# Fitting a minibinder to a DUF2017 protein

An arginine projects from a helix of the target, a DUF2017 domain-containing protein from Microbacteriaceae, offering a positive charge beside a patch of leucines. An 80-residue minibinder covers this site, mainly with its second and third helices. Every structure and binding outcome here comes from computation, and none has been measured.

Target sequence: MRAFEPDGDGSVHAVLEPVEAALLAQLAGQVAGLLAEQRGGAAADLAILRLLPDAYPDDSEASAEFRRFTADELTEKKLRNARILISDCAGAADADGPSTVHLDTASIGAWLRSLTDVRLVLATRLGITEDGDLGPDDDEEALMLSDVYDWLGFVQDSLVNALED

Starting binder: GSFKSFEELRELIRNLIKEGKTPLHVEIVMLHEADLAELGINEVAKEDPEYAKELFKEFAKFYKFVGLSIRKLEAERRAR

Here is the predicted structure of the unmutated complex.
């Protein structure tokens, strides 16, 4: 890919290979799938716990109900963000070669949030811990996922660096 | 609605770094605080949309601050 660059009007652009755009859309789709399963009452996945933590333990039923409503709003927000990223990647994913992806202000916010969500899901699947464990290091599939995890960090850093004050 | 100021959020992140927290830990905390801040700004926008616009500008600056901090921590980890 070519890194994000500002367009001077608050928007940004990057150049993505079709495989890169398809990978971003696929990963965002996996996050959306996990969030949709959680709303359907599926058992909690550790990845979902990191995205929507039970960090609001409380003794009161009223407080628990308020937190449940907040989690629903955050879930809907995360689903909308993922759909925006998928939509922004669709043209580039179907292109015959590298193509420009242009992000307006709404897309910038959605990408920042979705890239963070995707990285947290991948970190969980790789066994990366909050204590700094990097997970398995000699499995070919784990090494490929680790390369994707690092690449998403580059994508997010590129976007952050393109933001104007 | 009441939520942490972006100065308080930056100080929270700096303190996590001083405590030796990992980049993943910092990113998880940032995600949660950013989610809460955005919800709070959306509530402000219902009554004072001009002030909400200023808060969204500060939100973008906060995201930049945290992203740079995480990148620095990740680079230090890889240099080992």
């Amino acid at each position: 890919m070519r890194a994000f660059e500002p367009d001077g009007d608050g928007s940004v652009h990057a150049v993505l290979e079709p495989v890169e755009a398809a990978l971003l859309a696929q990963l965002a789709g996996q996050v959306a799938g996990l969030l949709a399963e959680q709303r359907g009452g599926a058992a909690a996945d550790l990845a979902i716990l990191r995205l929507l933590p039970d960090a609001y333990p409380d003794d009161s039923e009223a407080s628990a109900e308020f937190r449940r409503f907040t989690a629903d709003e955050l879930t809907e927000k995360k689903l909308r963000n993922a759909r925006i990223l998928i939509s922004d990647c669709a043209g580039a994913a179907d292109a015959d070669g590298p193509s420009t992806v242009h992000l307006d202000t709404a897309s910038i916010g959605a990408w920042l949030r979705s890239l963070t969500d995707v990285r947290l899901v991948l970190a969980t699947r790789l066994g990366i811990t909050e204590d700094g464990d990097l997970g398995p290091d000699d499995d070919e599939e784990a090494l490929m996922l680790s390369d994707v995890y690092d690449w998403l960090g580059f994508v997010q850093d590129s976007l952050v660096n393109a933001l104007e004050d | 609605g009441s939520f942490k100021s972006f100065e308080e959020l930056r100080e929270l992140i700096r303190n996590l770094i001083k405590e030796g927290k990992t980049p993943l830990h910092v990113e998880i905390v940032m995600l949660h605080e950013a989610d809460l801040a955005e919800l709070g700004i959306n509530e402000v926008a219902k009554e004072d949309p001009e002030y909400a616009k200023e808060l969204f500008k500060e939100f973008a600056k906060f995201y930049k601050f945290v992203g740079l901090s995480i990148r620095k921590l990740e680079a230090e980890r890889r240099a080992r």

Each step makes one substitution in the parent sequence, meaning the best binder so far.

## 1. L31V

How does L31V, in helix 2, compare with the parent sequence?

Result: It is predicted to outperform the parent. The leucine rests against target L51, T116 and L120, and valine keeps the last two. Binder H32 loses a hydrogen bond to the target backbone, while binder R71 gains contact with target G153. A smaller side chain may fit more comfortably here. V31 is carried forward.

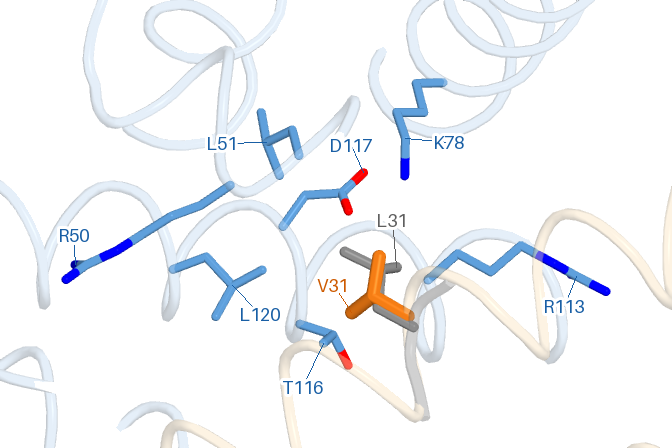
L31V near target L51, T116 and L120, with the old side chain gray, the new one orange and target residues blue. Only one of the repeated predictions is pictured each time, with dashes for its possible hydrogen bonds; the description keeps to bonds found in a majority of the models.

## 2. D35E

Does binding go down after D35E, in helix 2?

Result: Yes, it is predicted to fall. The aspartate touches target L74 and forms a salt bridge with target K78. Glutamate keeps the charge, but the variant cannot be placed reliably. Its extra length may be the problem, and D35 stays.

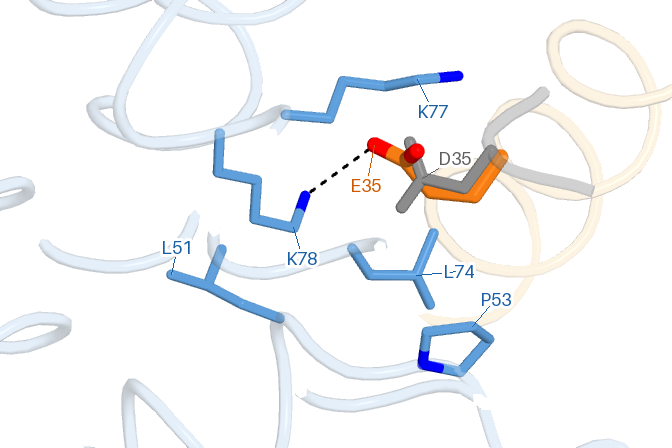
D35E near target L74, K77 and K78.

## 3. L24D

What happens if we go with L24D, early in helix 2?

Result: Predicted binding gets much weaker. The leucine nestles against target A123, I128 and T129, whereas the aspartate variant has no dependable bound arrangement. Burying a charge against this largely nonpolar patch is probably costly. L24 stays.

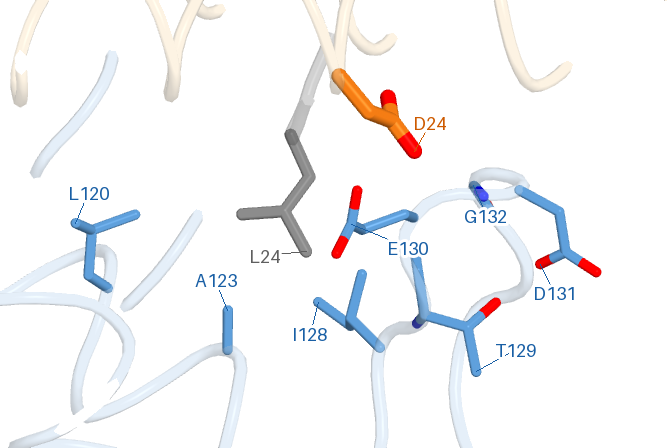
L24D, laid onto the parent's pose, near target A123, I128 and T129.

## 4. D35M

How does D35M measure up against the parent sequence?

Result: It is expected to underperform. Methionine touches target F66 and L74 but gives up the salt bridge to target K78. Together with step 2, this suggests that the position needs both a negative charge and a short reach. D35 stays.

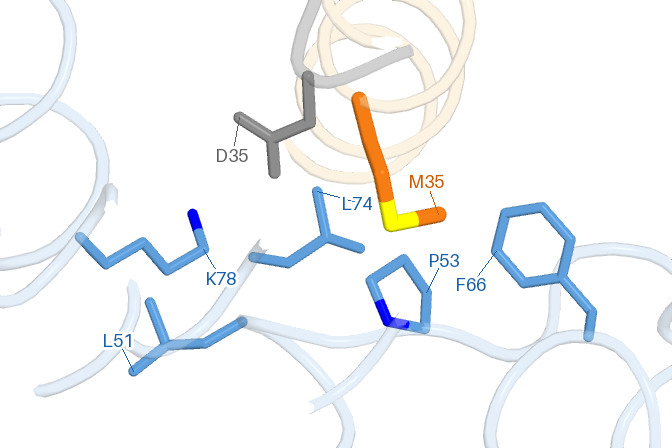
D35M near target F66, L74 and K78.

## 5. Y63G

Is binding reduced by Y63G, in helix 3?

Result: Yes, modelled binding declines. The tyrosine lies against target L112 and R113, and with glycine the binder's placement becomes uncertain. Glycine removes the ring's packing surface and may also loosen the helix. Y63 stays.

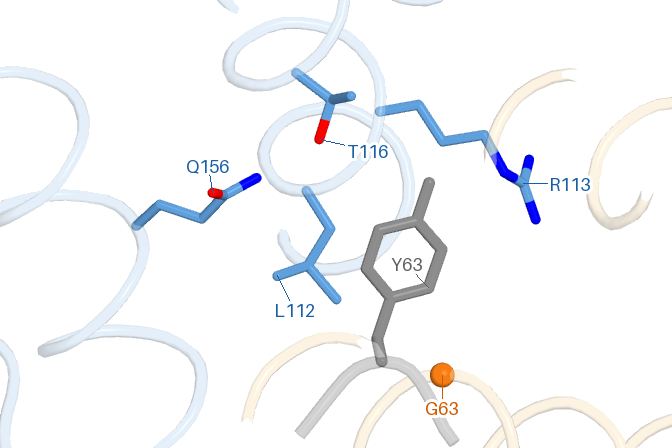
Y63G near target L112 and R113.

## 6. K64T

What does K64T, in helix 3, do to binding?

Result: Binding is expected to weaken. Lysine reaches target V160, while threonine makes no lasting contact, and the salt bridge from binder R78 to target D150 also disappears. Threonine is probably too short to span the gap. K64 stays.

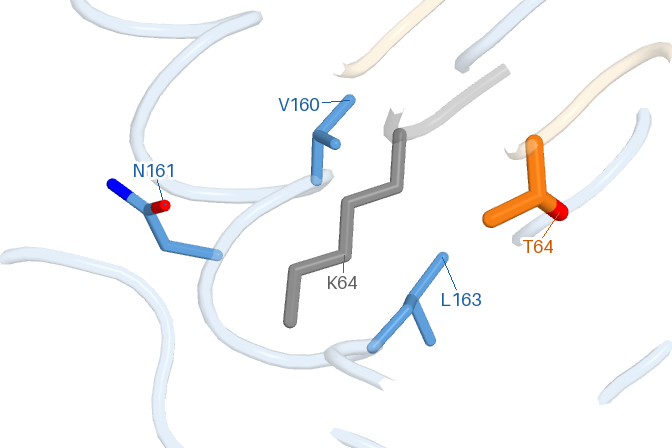
K64T near target V160.

## 7. G67V

How does G67V, in helix 3, fare against the parent sequence?

Result: It is predicted to bind far better. Glycine only grazes target D157, whereas valine sits against target Q156 and V160. Binder L68 now meets V160 too, and binder K64 pairs with target D165. Valine probably fills an empty space and may steady the helix. V67 joins V31 in the parent sequence.

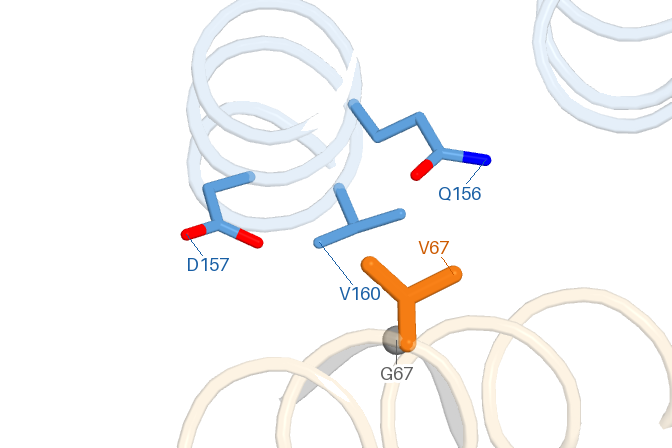
G67V near target Q156, D157 and V160.

## 8. Y63G

With binder V67 in place, does Y63G lower binding?

Result: Yes, computed binding drops sharply. In this parent, the tyrosine lies against target L112 and R113 and hydrogen-bonds to target T116 and the L112 backbone. Glycine keeps none of this, and binder R71 and R77 also lose hydrogen bonds to the target. The nearby valine apparently cannot stand in for the ring, so Y63 stays.

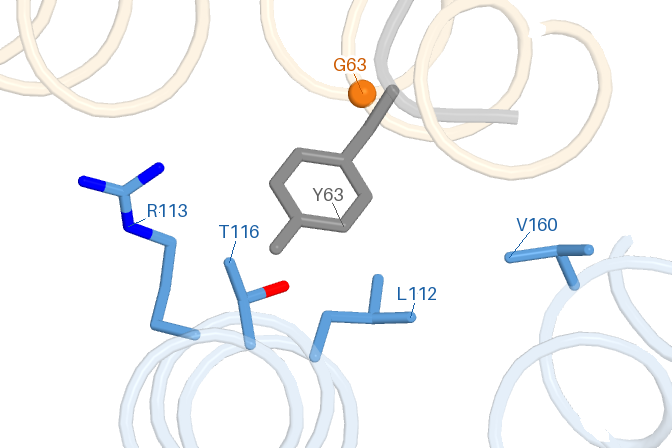
Y63G near target L112, R113 and T116.

## 9. K64R

What happens to binding with K64R?

Result: Predicted binding is roughly unchanged. Arginine preserves the contact with target V160 and the salt bridge to target D165. It adds a hydrogen bond to the backbone of target L163, while binder R71 loses its salt bridge to target D157. Either long, positive side chain seems to serve, and K64 stays.

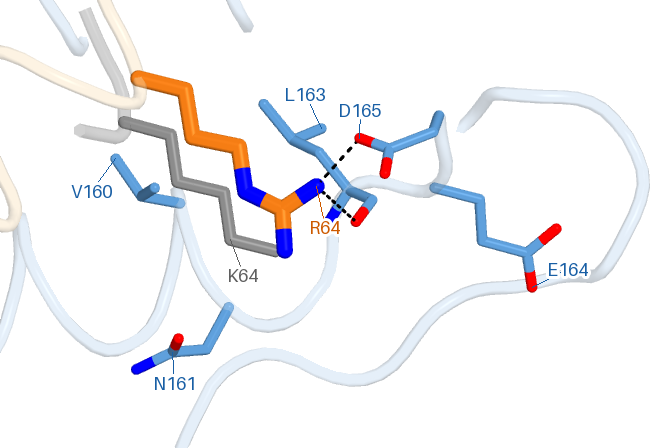
K64R near target V160, L163 and D165.

## 10. A60L

How does A60L, in helix 3, compare with the parent sequence?

Result: It is predicted to come out ahead. Alanine scarcely reaches target L163, while leucine settles against it, plausibly burying more nonpolar surface. Binder H32 also gains a hydrogen bond to the backbone of target P53, and binder E38 leans on target R113. L60 is carried forward.

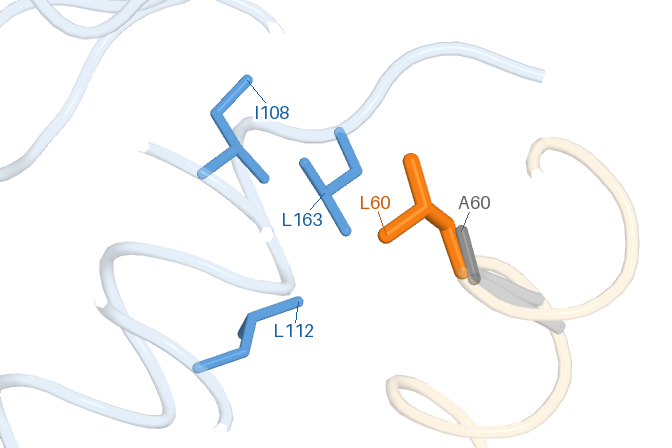
A60L near target I108, L112 and L163.

## 11. F56Q

Does binding fall after F56Q, in helix 3?

Result: No, it is predicted to stay level. Phenylalanine touches target T105, and glutamine finds no consistent partner. That contact appears to contribute little, so not every aromatic ring at an interface is an anchor. The parent keeps F56.

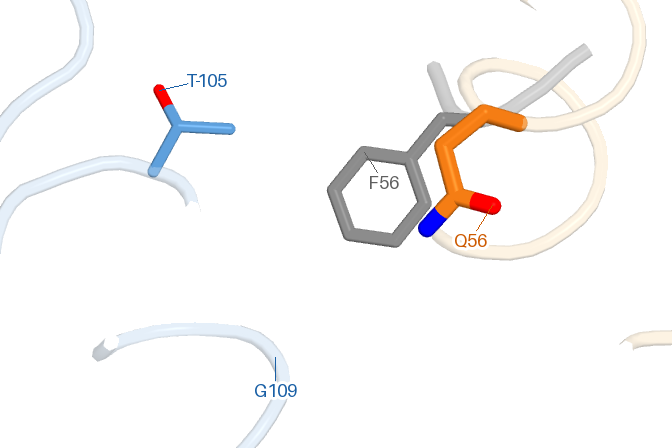
F56Q near target T105 and G109.

## 12. V31N

What happens if we go with V31N?

Result: Modelled binding improves. Like valine, asparagine touches target T116 and L120, and its backbone hydrogen-bonds to target R113. It loses contact with target L51 but adds a side-chain hydrogen bond to R113. Binder D35 also gains a salt bridge to target K77, and binder F59 meets R113. A compact amide probably suits this boundary between nonpolar and charged surface. N31 is carried forward.

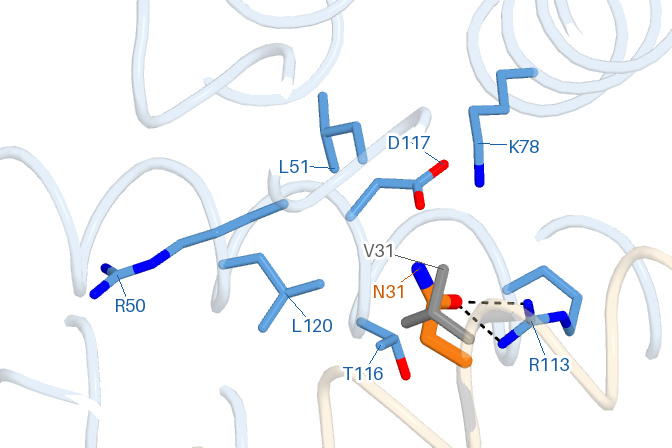
V31N near target L51, R113, T116 and L120.

## 13. N42D

How does N42D, in helix 2, stand against the parent sequence?

Result: It is expected to roughly match the parent. Asparagine has no regular partner, while aspartate forms a salt bridge with target K77. However, binder D35 and E38 both lose their bridges to that lysine, so the new pairing seems only to replace existing ones. N42 stays.

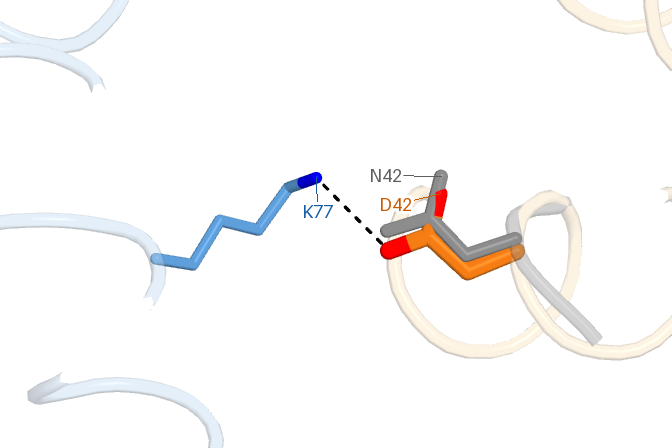
N42D near target K77.

## 14. L24V

Does L24V bring binding down?

Result: No, expected binding holds about steady. Valine lets go of target A123 but still touches I128 and T129, and binder T22 gains a hydrogen bond to the T129 backbone. Set beside step 3, this suggests that nonpolar character matters more here than exact size. L24 stays.

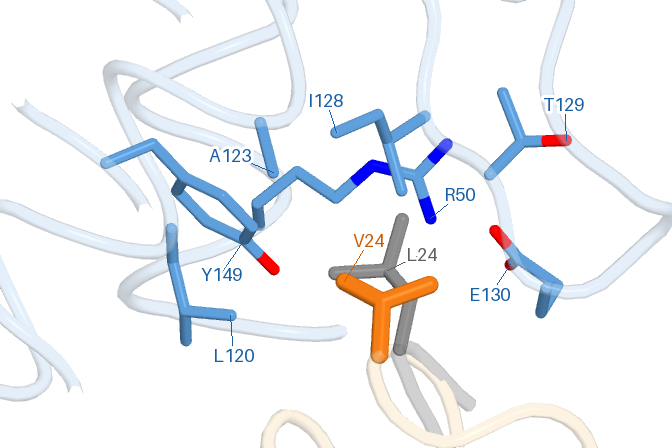
L24V near target A123, I128 and T129.

## 15. T22S

What does T22S, in the loop before helix 2, do to binding?

Result: Very little, according to the prediction. Serine loses threonine's packing against target E130 and D131 but retains the hydrogen bond to the E130 backbone. Threonine's methyl group therefore looks dispensable. The parent keeps T22.

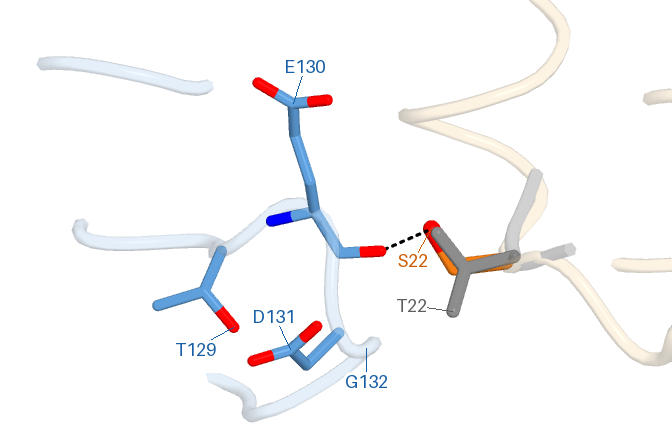
T22S near target E130 and D131.

## 16. E27S

How does E27S, in helix 2, compare with the parent sequence?

Result: It is predicted to bind about as well. Glutamate lies against target T116 and L120 and forms a salt bridge with target R119, while serine only brushes the first two. New interactions may compensate, including a hydrogen bond from binder N31 to target D117 and a salt bridge from binder R71 to target D157. E27 stays.

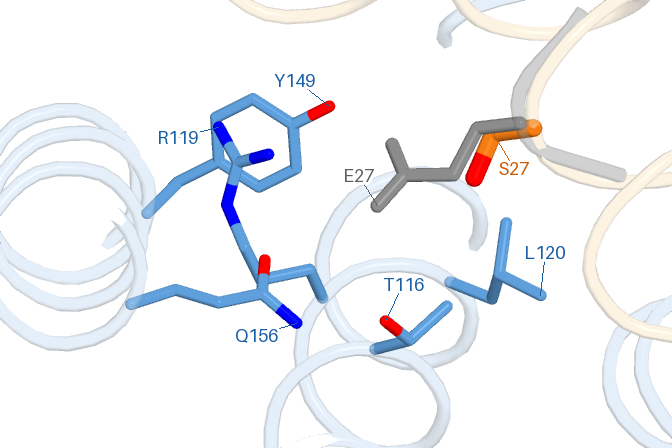
E27S near target T116, R119 and L120.

## What this target wants

The best design overall comes from step 12. It carries L31N, A60L and G67V relative to the start and is predicted to bind far better, with a confidently modelled interface.

Final binder: GSFKSFEELRELIRNLIKEGKTPLHVEIVMNHEADLAELGINEVAKEDPEYAKELFKEFLKFYKFVVLSIRKLEAERRAR

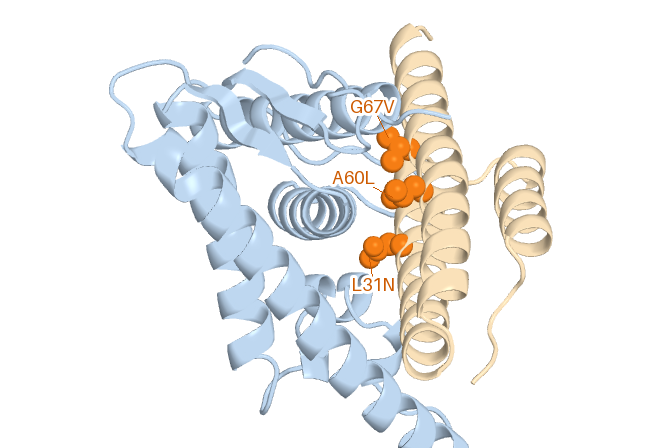
The final complex, with the target pale blue, the binder pale orange and the side chains from L31N, A60L and G67V as orange spheres.

On binder helix 3, the predictions favor tyrosine at 63 against target L112 and R113, valine at 67 against target Q156 and V160, and a long, positive side chain at 64. Leucine is preferred to alanine at 60, although its contact with target L163 is not a steady feature of the final model.

On binder helix 2, they favor a nonpolar residue at 24 beside target I128, a compact hydrogen-bonding residue at 31 facing target R113, and aspartate at 35 near target K78. Binder positions 22, 27, 42 and 56 each tolerate the one alternative tried.

The predictions argue against burying an acid at binder position 24, lengthening the side chain at 35, removing the ring at 63, shortening 64 to threonine, or leaving glycine at 67.